# Side chain changes in a minibinder against S23 ribosomal protein

The target is S23 ribosomal protein from Bacteroidota.

Target sequence: MSEKKFDIEDRLVEFASEIILFCKDLPTDMTGQYYGNQLLRSGGSSALNFGEAQGTNSNRDYIFKASLSLKELKESRVNLKILTKVNYGNEKRRALLLNEVEQLIKIIATIIKNKKK

Starting binder sequence: MQELLAAKRSLDEAAEQLFSAYRASPPGERERRELLKSGLYGFIRAYWEVQQAIYERRVEAWIRGEPQ

Here is the predicted structure of the unmutated complex.
């Protein structure tokens, strides 16, 4: 049996959800709250923007919403790298999130490239 | 502030169960999974907005020299 293709929107929803689980356990000092809030926004927005792309009526509108999702993923990656550098939050969850965001960036970039054809 | 902190605690307590329910939903049950996904988008937004409101209140208090 051929393997069923994955649903990238589902992966983005899971990414945003895992960000919530990671962020709820961050230290509650101002540094943890600042970077946690940035990550919650960018992670959540990456999923929301890609979900909106699925409902568009043109390639141009799809590309626009998908590009916003890609931008938010790149911001999430930066915040995860900062939290890694300062050793904030659960190390295993942080590493899994960083690995997943790298994969999602590549996938979304490829989707956008293919739509521009 | 107390109401925002209570809301945050409730969201924290619900988060793992809500995400577990989504993950346990079979991908082949498309209509049910879409309803859960729609609810998750709402939860994700609410979680971020409550946390952002708490942060903004704490920054404002810090600027005024008030206790955190």
């Amino acid at each position: 049996m051929s393997e069923k293709k994955f649903d990238i929107e589902d992966r983005l929803v899971e990414f945003a959800s895992e960000i919530i689980l990671f962020c709820k356990d961050l230290p509650t000092d101002m540094t943890g709250q600042y970077y946690g809030n940035q990550l919650l926004r960018s992670g959540g927005s990456s999923a929301l923007n890609f979900g909106e792309a699925q409902g568009t009526n043109s390639n141009r509108d799809y590309i626009f919403k998908a590009s916003l999702s890609l931008k938010e993923l790149k911001e999430s990656r930066v915040n995860l790298k900062i939290l890694t550098k300062v050793n904030y939050g659960n190390e295993k969850r942080r590493a899994l999130l960083l690995n997943e965001v790298e994969q999602l960036i590549k996938i979304i970039a490829t989707i956008i490239k293919n739509k521009k054809k | 502030m107390q109401e925002l902190l209570a809301a945050k605690r409730s969201l924290d307590e619900a988060a793992e169960q809500l995400f577990s329910a989504y993950r346990a939903s079979p991908p082949g049950e498309r209509e049910r999974r879409e309803l859960l996904k729609s609810g998750l988008y709402g939860f994700i937004r609410a979680y971020w907005e409550v946390q952002q409101a708490i942060y903004e209140r704490r920054v404002e208090a810090w600027i005024r020299g008030e206790p955190q």

Every structure and binding outcome described here is a computed prediction, not a measurement.

## Along the binder's second helix

The first mutant has serine in place of Val59, a second-helix residue that grazes the target's Met30. The change is predicted to be harmless. Serine grazes Met30 too, and binder Trp62 gains contact with it, so the valine probably contributes little. The starting design remains the parent, meaning the best design so far, from which each mutant is made and against which it is judged.

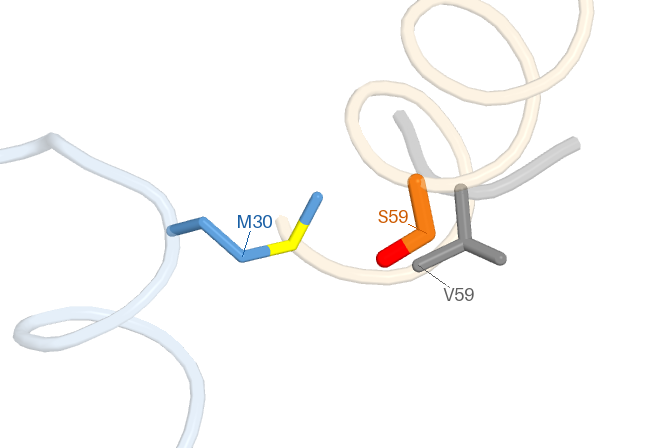
Serine (orange) in place of binder Val59 (gray), with target Met30 (blue). Each close-up shows one of several predicted models, with close polar atoms joined by dashes; the description keeps to bonds found in a majority of the models.

Next come arginine in place of Tyr22, glutamate in place of Pro27, valine in place of Ile44 and leucine in place of Val59. Tyr22 hydrogen-bonds to target Asp10 and touches Val13, Ile44 rests on target Ala16 and Ile20, and Pro27 has no steady partner. The set is predicted to weaken binding greatly. The mutant cannot be placed reliably on the target, leaving the cause open.

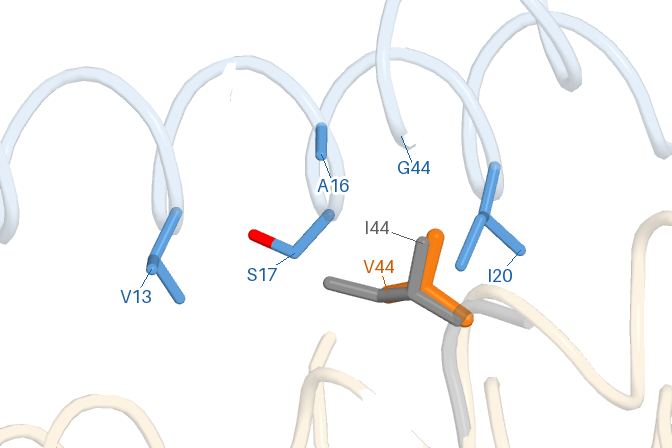
Valine in place of Ile44, with target Val13, Ala16, Ile20 and Gly44.

Another mutant carries glutamate in place of Phe19, phenylalanine in place of Ile44, arginine in place of Tyr47 and aspartate in place of Gln51. The first three original residues all touch target Ile20, while Gln51 hydrogen-bonds to target Asn37. The predicted effect is strongly negative. No dependable binding arrangement emerges, perhaps because the new charges face a largely hydrophobic surface.

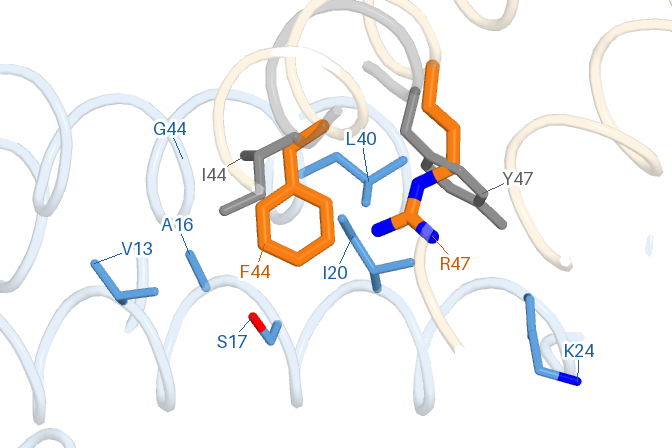
Phenylalanine in place of Ile44 and arginine in place of Tyr47, overlaid on the parent's pose, with target Ile20 and Leu40.

A single change puts phenylalanine in place of Gln51, which touches target Leu40 besides bonding to Asn37. This is expected to enhance affinity greatly, and the mutant becomes the parent. The ring lies against target Cys23, Gln33, Gly36, Asn37 and Leu40. Glycine has no side chain, so Gly36 probably leaves a hollow, and filling it seems worth more than the lost hydrogen bond.

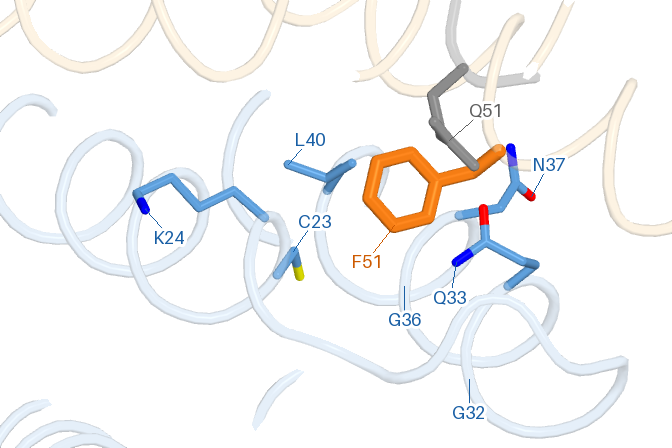
Phenylalanine in place of Gln51, with target Cys23, Gln33, Gly36, Asn37 and Leu40.

## The first helix and its neighbors

The following mutant has histidine in place of Glu16, glutamate in place of Arg23, phenylalanine in place of Tyr41 and aspartate in place of Gln52. Glu16 forms a salt bridge with target Lys24, as Arg23 does with target Glu14 and Glu18. Tyr41 meets target Ala47 and Leu48, and Gln52 skims Asn37. The combination is computed to be highly unfavorable. Its placement is uncertain, though an acid at binder position 23 could repel the target's glutamates.

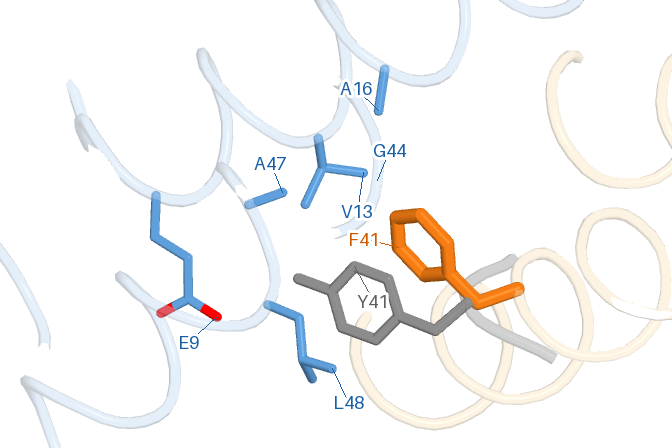
Phenylalanine in place of Tyr41, overlaid on the parent's pose, with target Glu9, Ala47 and Leu48.

Now take tyrosine in place of Lys8, tryptophan in place of Gly28, isoleucine in place of Tyr47 and serine in place of Ile54. Lys8 hydrogen-bonds to the backbone of target Lys24, Tyr47 covers target Ile20, Lys24 and Leu40, and Ile54 touches target Gln33. Gly28, in the loop, makes no lasting contact. The changes are predicted to be very harmful. Smaller side chains at 47 and 54 may cost packing, but there is no trustworthy complex to inspect.

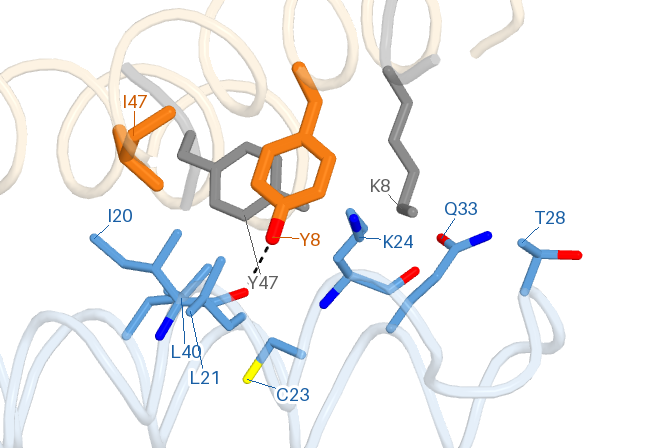
Tyrosine in place of Lys8 and isoleucine in place of Tyr47, with target Ile20, Lys24 and Leu40.

Early in the first helix, isoleucine goes in place of Leu5, which leans on target Thr28. The predicted effect is neutral, and the parent stays. Isoleucine loses the contact, which suggests that it matters little.

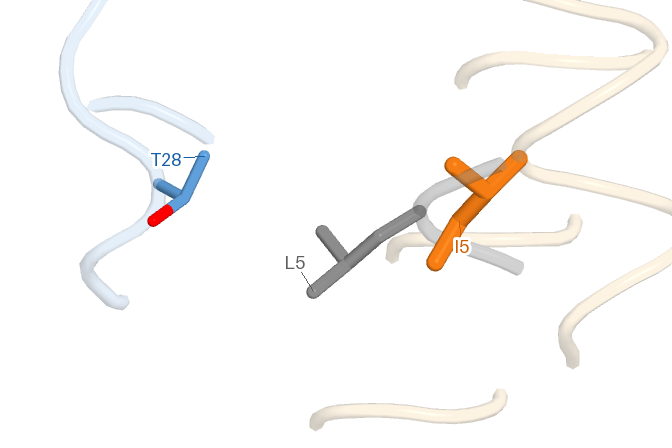
Isoleucine in place of Leu5, with target Thr28.

Phenylalanine in place of Tyr22 removes the hydroxyl from a residue that hydrogen-bonds to target Asp10 and touches Val13. The change is predicted to strengthen binding and is carried forward. The ring now sits against target Asp10 and Glu14, while binder Phe19, Lys37 and Leu40 regain packing with target Ile20, Glu9 and Val13, respectively. Releasing the hydrogen bond may let the helices settle more snugly.

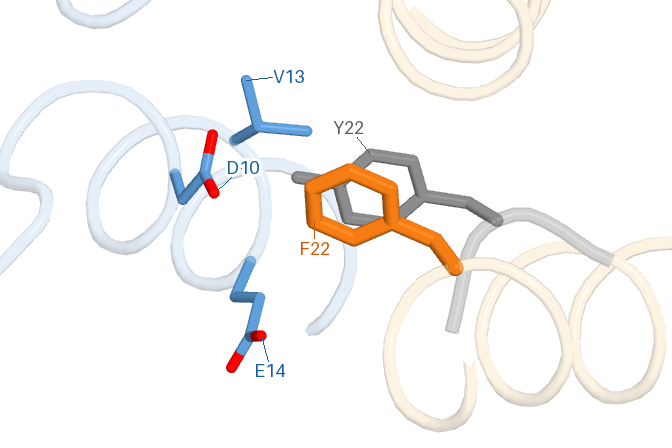
Phenylalanine in place of Tyr22, with target Asp10, Val13 and Glu14.

Tyrosine in place of Lys8 returns on its own, in a parent where the lysine only brushes target Lys24. It is expected to reduce affinity sharply. Tyrosine brushes Lys24 too, and binder Asp12 gains a salt bridge there, while Tyr41 loses its hydrogen bond to the backbone of target Ala47 and Phe51 leaves target Cys23. These modest shifts do not explain so large an effect.

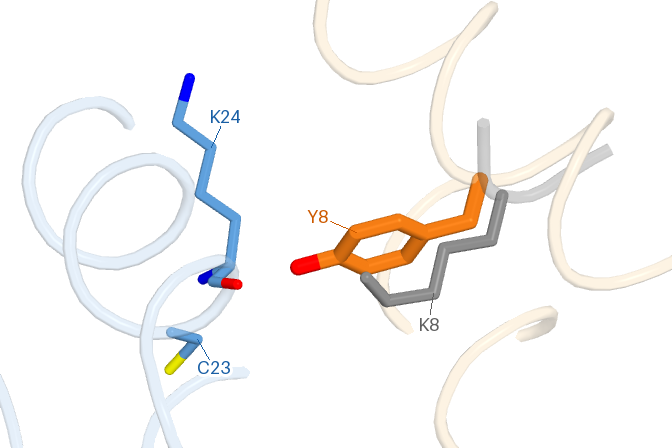
Tyrosine in place of Lys8, with target Cys23 and Lys24.

The next change is leucine in place of Phe19, whose ring spans target Ser17, Ile20 and Leu21. It is predicted to be harmless but no improvement, so it is not kept. Leucine lies against target Glu14, Ser17 and Glu18, and binder Arg23 gains a salt bridge to Glu14, plausibly offsetting the lost hydrophobic contact.

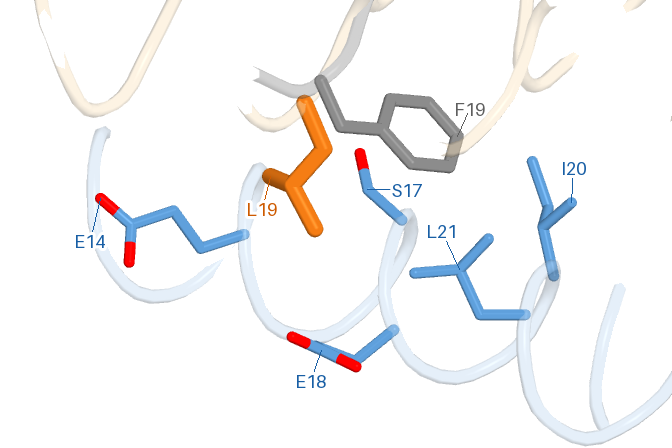
Leucine in place of Phe19, with target Glu14, Ser17, Glu18, Ile20 and Leu21.

## Back to the second helix

One mutant combines phenylalanine in place of Lys8, isoleucine in place of Tyr47, tyrosine in place of Gln52 and phenylalanine in place of Tyr55. Lys8 is beside target Lys24, Tyr47 covers target Ile20, Lys24 and Leu40, and both Gln52 and Tyr55 touch target Asn37. The predicted effect is severely negative, and the binder finds no clear position. Two other poorly ranked mutants also have an aromatic residue at position 8, but nothing isolates it here.

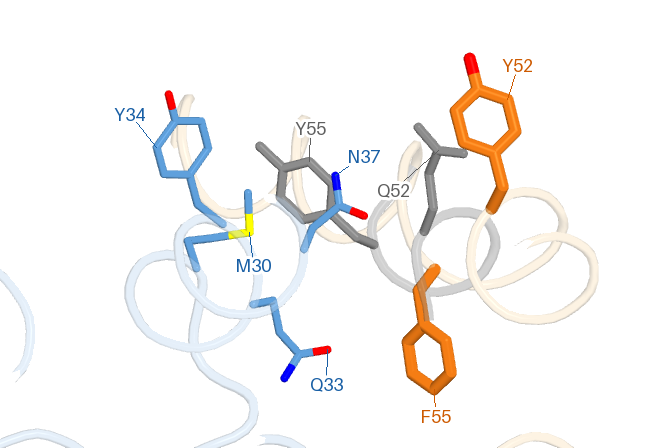
Phenylalanine in place of Tyr55 and tyrosine in place of Gln52, overlaid on the parent's pose, with target Gln33, Tyr34 and Asn37.

Alanine in place of Leu35 shortens a side chain with no regular target partner. Affinity is expected to stay about level, and the parent is retained. Alanine also stays clear of the target, which probably explains the tolerance, although binder Trp62 picks up target Asp29 and Met30.

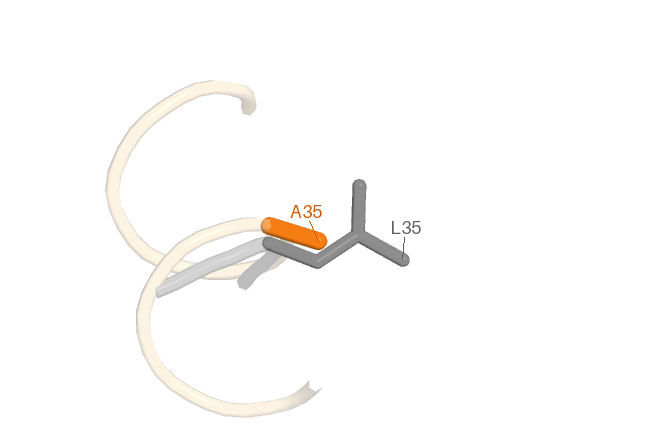
Alanine in place of Leu35, with no target residue near enough to draw.

In the middle of this helix, arginine goes in place of Ile44, the partner of target Ala16 and Ile20. This is computed to be very unfavorable. Arginine touches target Gly44 instead, and binder Phe19, Phe22 and Lys37 each lose some packing. A long, charged side chain likely suits this nonpolar patch poorly and unsettles its neighbors.

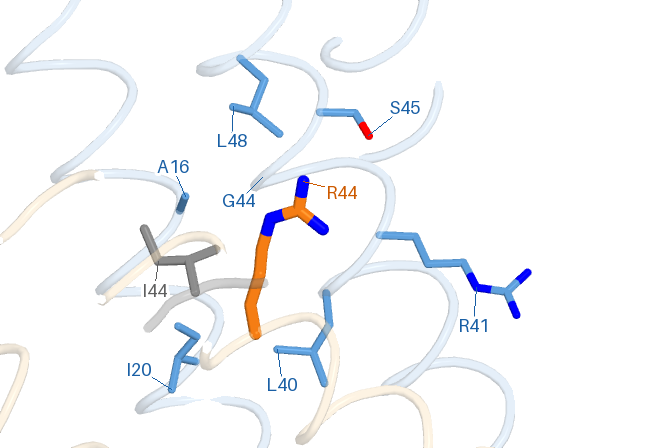
Arginine in place of Ile44, with target Ala16, Ile20 and Gly44.

Then come aspartate in place of Glu16, glutamate in place of Leu40, arginine in place of Tyr55 and glutamine in place of Arg58. Glu16 skims target Leu21, Leu40 rests on target Val13, Tyr55 spans target Gln33, Tyr34 and Asn37, and Arg58 hydrogen-bonds to Gln33. Binding is predicted to weaken drastically. The model settles on no reliable complex, though a charge facing Val13 and the loss of the ring at 55 are both plausible causes.

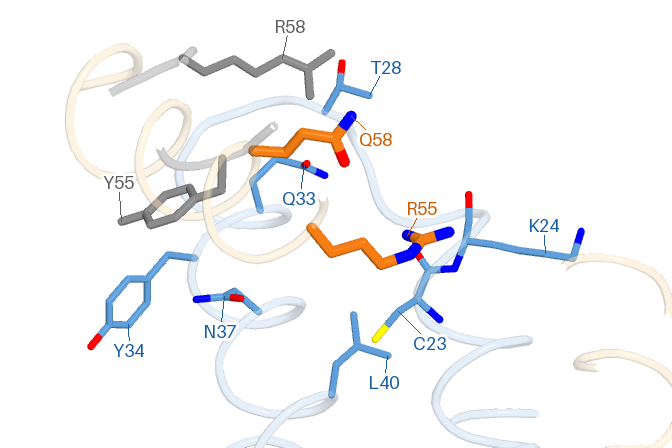
Arginine in place of Tyr55 and glutamine in place of Arg58, overlaid on the parent's pose, with target Gln33, Tyr34 and Asn37.

## Across both helices

A further mutant has methionine in place of Asp12, asparagine in place of Phe22, leucine in place of Phe43 and aspartate in place of Phe51. On the target, the original residues touch Lys24, the Asp10 and Glu14 pair, Ile20, and the surface around Gly36, respectively. The set is predicted to be highly harmful. Its binding geometry is unresolved, and trading the ring at 51 for a charge is a likely but unproven contributor.

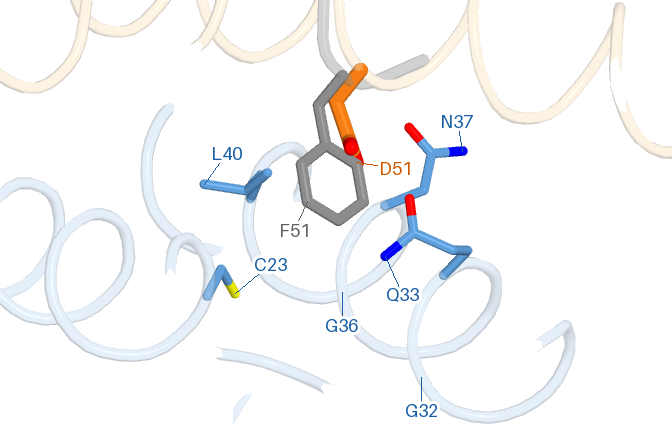
Aspartate in place of Phe51, overlaid on the parent's pose, with target Cys23, Gly36 and Leu40.

Leucine in place of Phe19 and alanine in place of Leu35 now reappear, joined by valine in place of Phe43 and isoleucine in place of Trp48. Phe43 touches target Ile20, while Trp48 hydrogen-bonds to target Asn37 and lies over Leu40 and Arg41. Together the changes are predicted to be helpful, and all four pass into the parent.

Ile48 meets target Arg41 and Gly44, and Val43 only just reaches target Ile20, which binder Ala15 now contacts. Leu19 sits as it did alone, again with a salt bridge from Arg23 to target Glu14. Smaller side chains may allow a closer fit. The changes at 19 and 35 were each computed to be neutral alone, so the gain may come from 43, 48 or the combination.

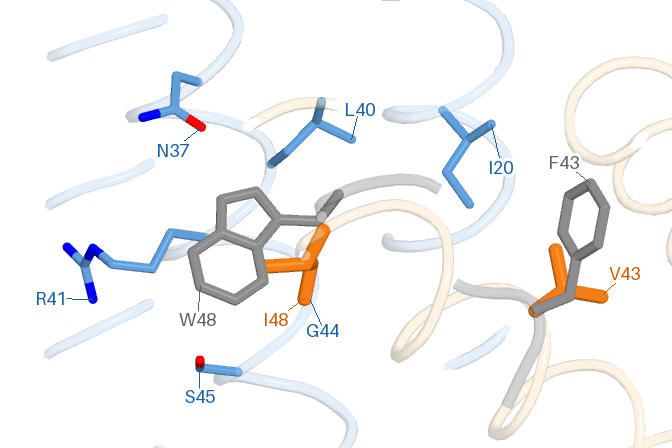
Isoleucine in place of Trp48 and valine in place of Phe43, with target Ile20, Asn37, Arg41 and Gly44.

Threonine in place of Tyr55 alters a residue lying across target Gln33, Tyr34 and Asn37. Predicted binding is about unchanged, and the parent keeps its tyrosine. Threonine loses Tyr34 but still touches the other two and hydrogen-bonds to Gln33, while binder Gln52 bonds to Asn37. These polar contacts seem to compensate for the ring.

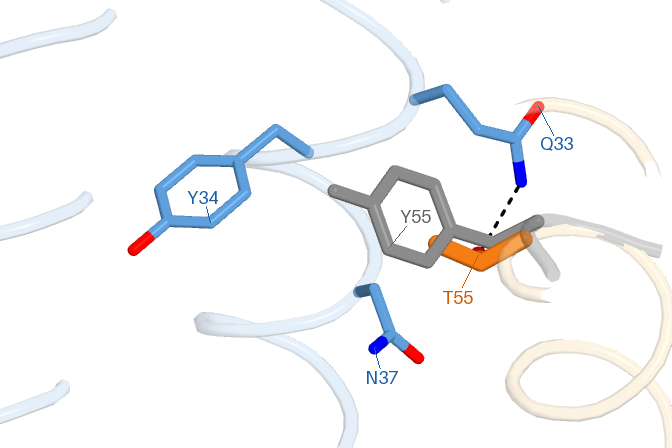
Threonine in place of Tyr55, with target Gln33, Tyr34 and Asn37.

Another set puts lysine in place of Phe22, glutamine in place of Pro27, isoleucine in place of Leu40 and serine in place of Tyr41. Phe22 meets target Asp10 and Glu14, Pro27 grazes target Glu3 and Lys5, and Leu40 touches target Val13. Tyr41 hydrogen-bonds to target Glu9 and covers Val13, Ala47 and Leu48. The set is expected to reduce affinity greatly. Lys22 forms salt bridges with Asp10 and Glu14, and Ile40 keeps Val13, but Gln27 has no steady contact and Ser41 hardly reaches the target. Losing the tyrosine's broad coverage is the likeliest cause, though it is not tested alone.

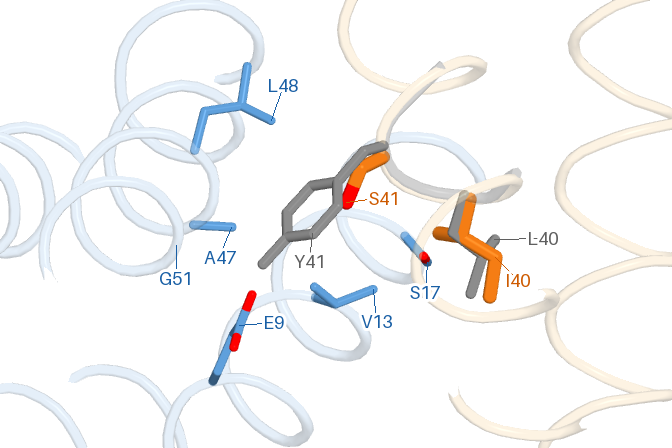
Serine in place of Tyr41 and isoleucine in place of Leu40, with target Glu9, Val13, Ala47 and Leu48.

## The interface as a whole

The best design carries Leu19, Phe22, Ala35, Val43, Ile48 and Phe51, and is predicted to bind far better than the starting design.

Its sequence: MQELLAAKRSLDEAAEQLLSAFRASPPGERERREALKSGLYGVIRAYIEVFQAIYERRVEAWIRGEPQ

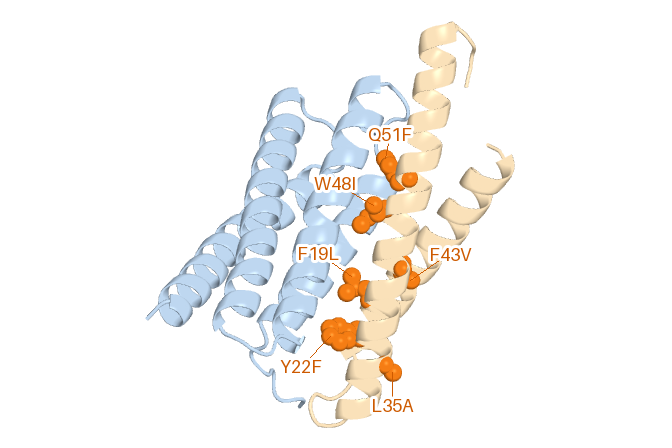
The final complex, with the target pale blue, the binder pale orange and side chains that differ from the start as orange spheres.

The predictions favor a hydrophobic strip along the binder's second helix. The clearest preferences are phenylalanine at 51, over target Gly36 and Leu40, and isoleucine rather than arginine at 44, beside target Ala16. Binder Leu40, Tyr41 and Tyr47 extend the strip across target Val13, Leu48 and Ile20, though their importance is inferred only from combined changes.

Near the target's acidic Glu9, Asp10, Glu14 and Glu18, the favored design keeps salt bridges from binder Arg23, Arg33 and Lys37, and phenylalanine is preferred to tyrosine at 22. Smaller aliphatic residues at 19, 35, 43 and 48 are favored as a group, while isoleucine at 5, threonine at 55 and serine at 59 are tolerated. The predictions argue against charges in the hydrophobic strip and tyrosine at 8, and more tentatively against an acid at 23 or a small side chain at 41.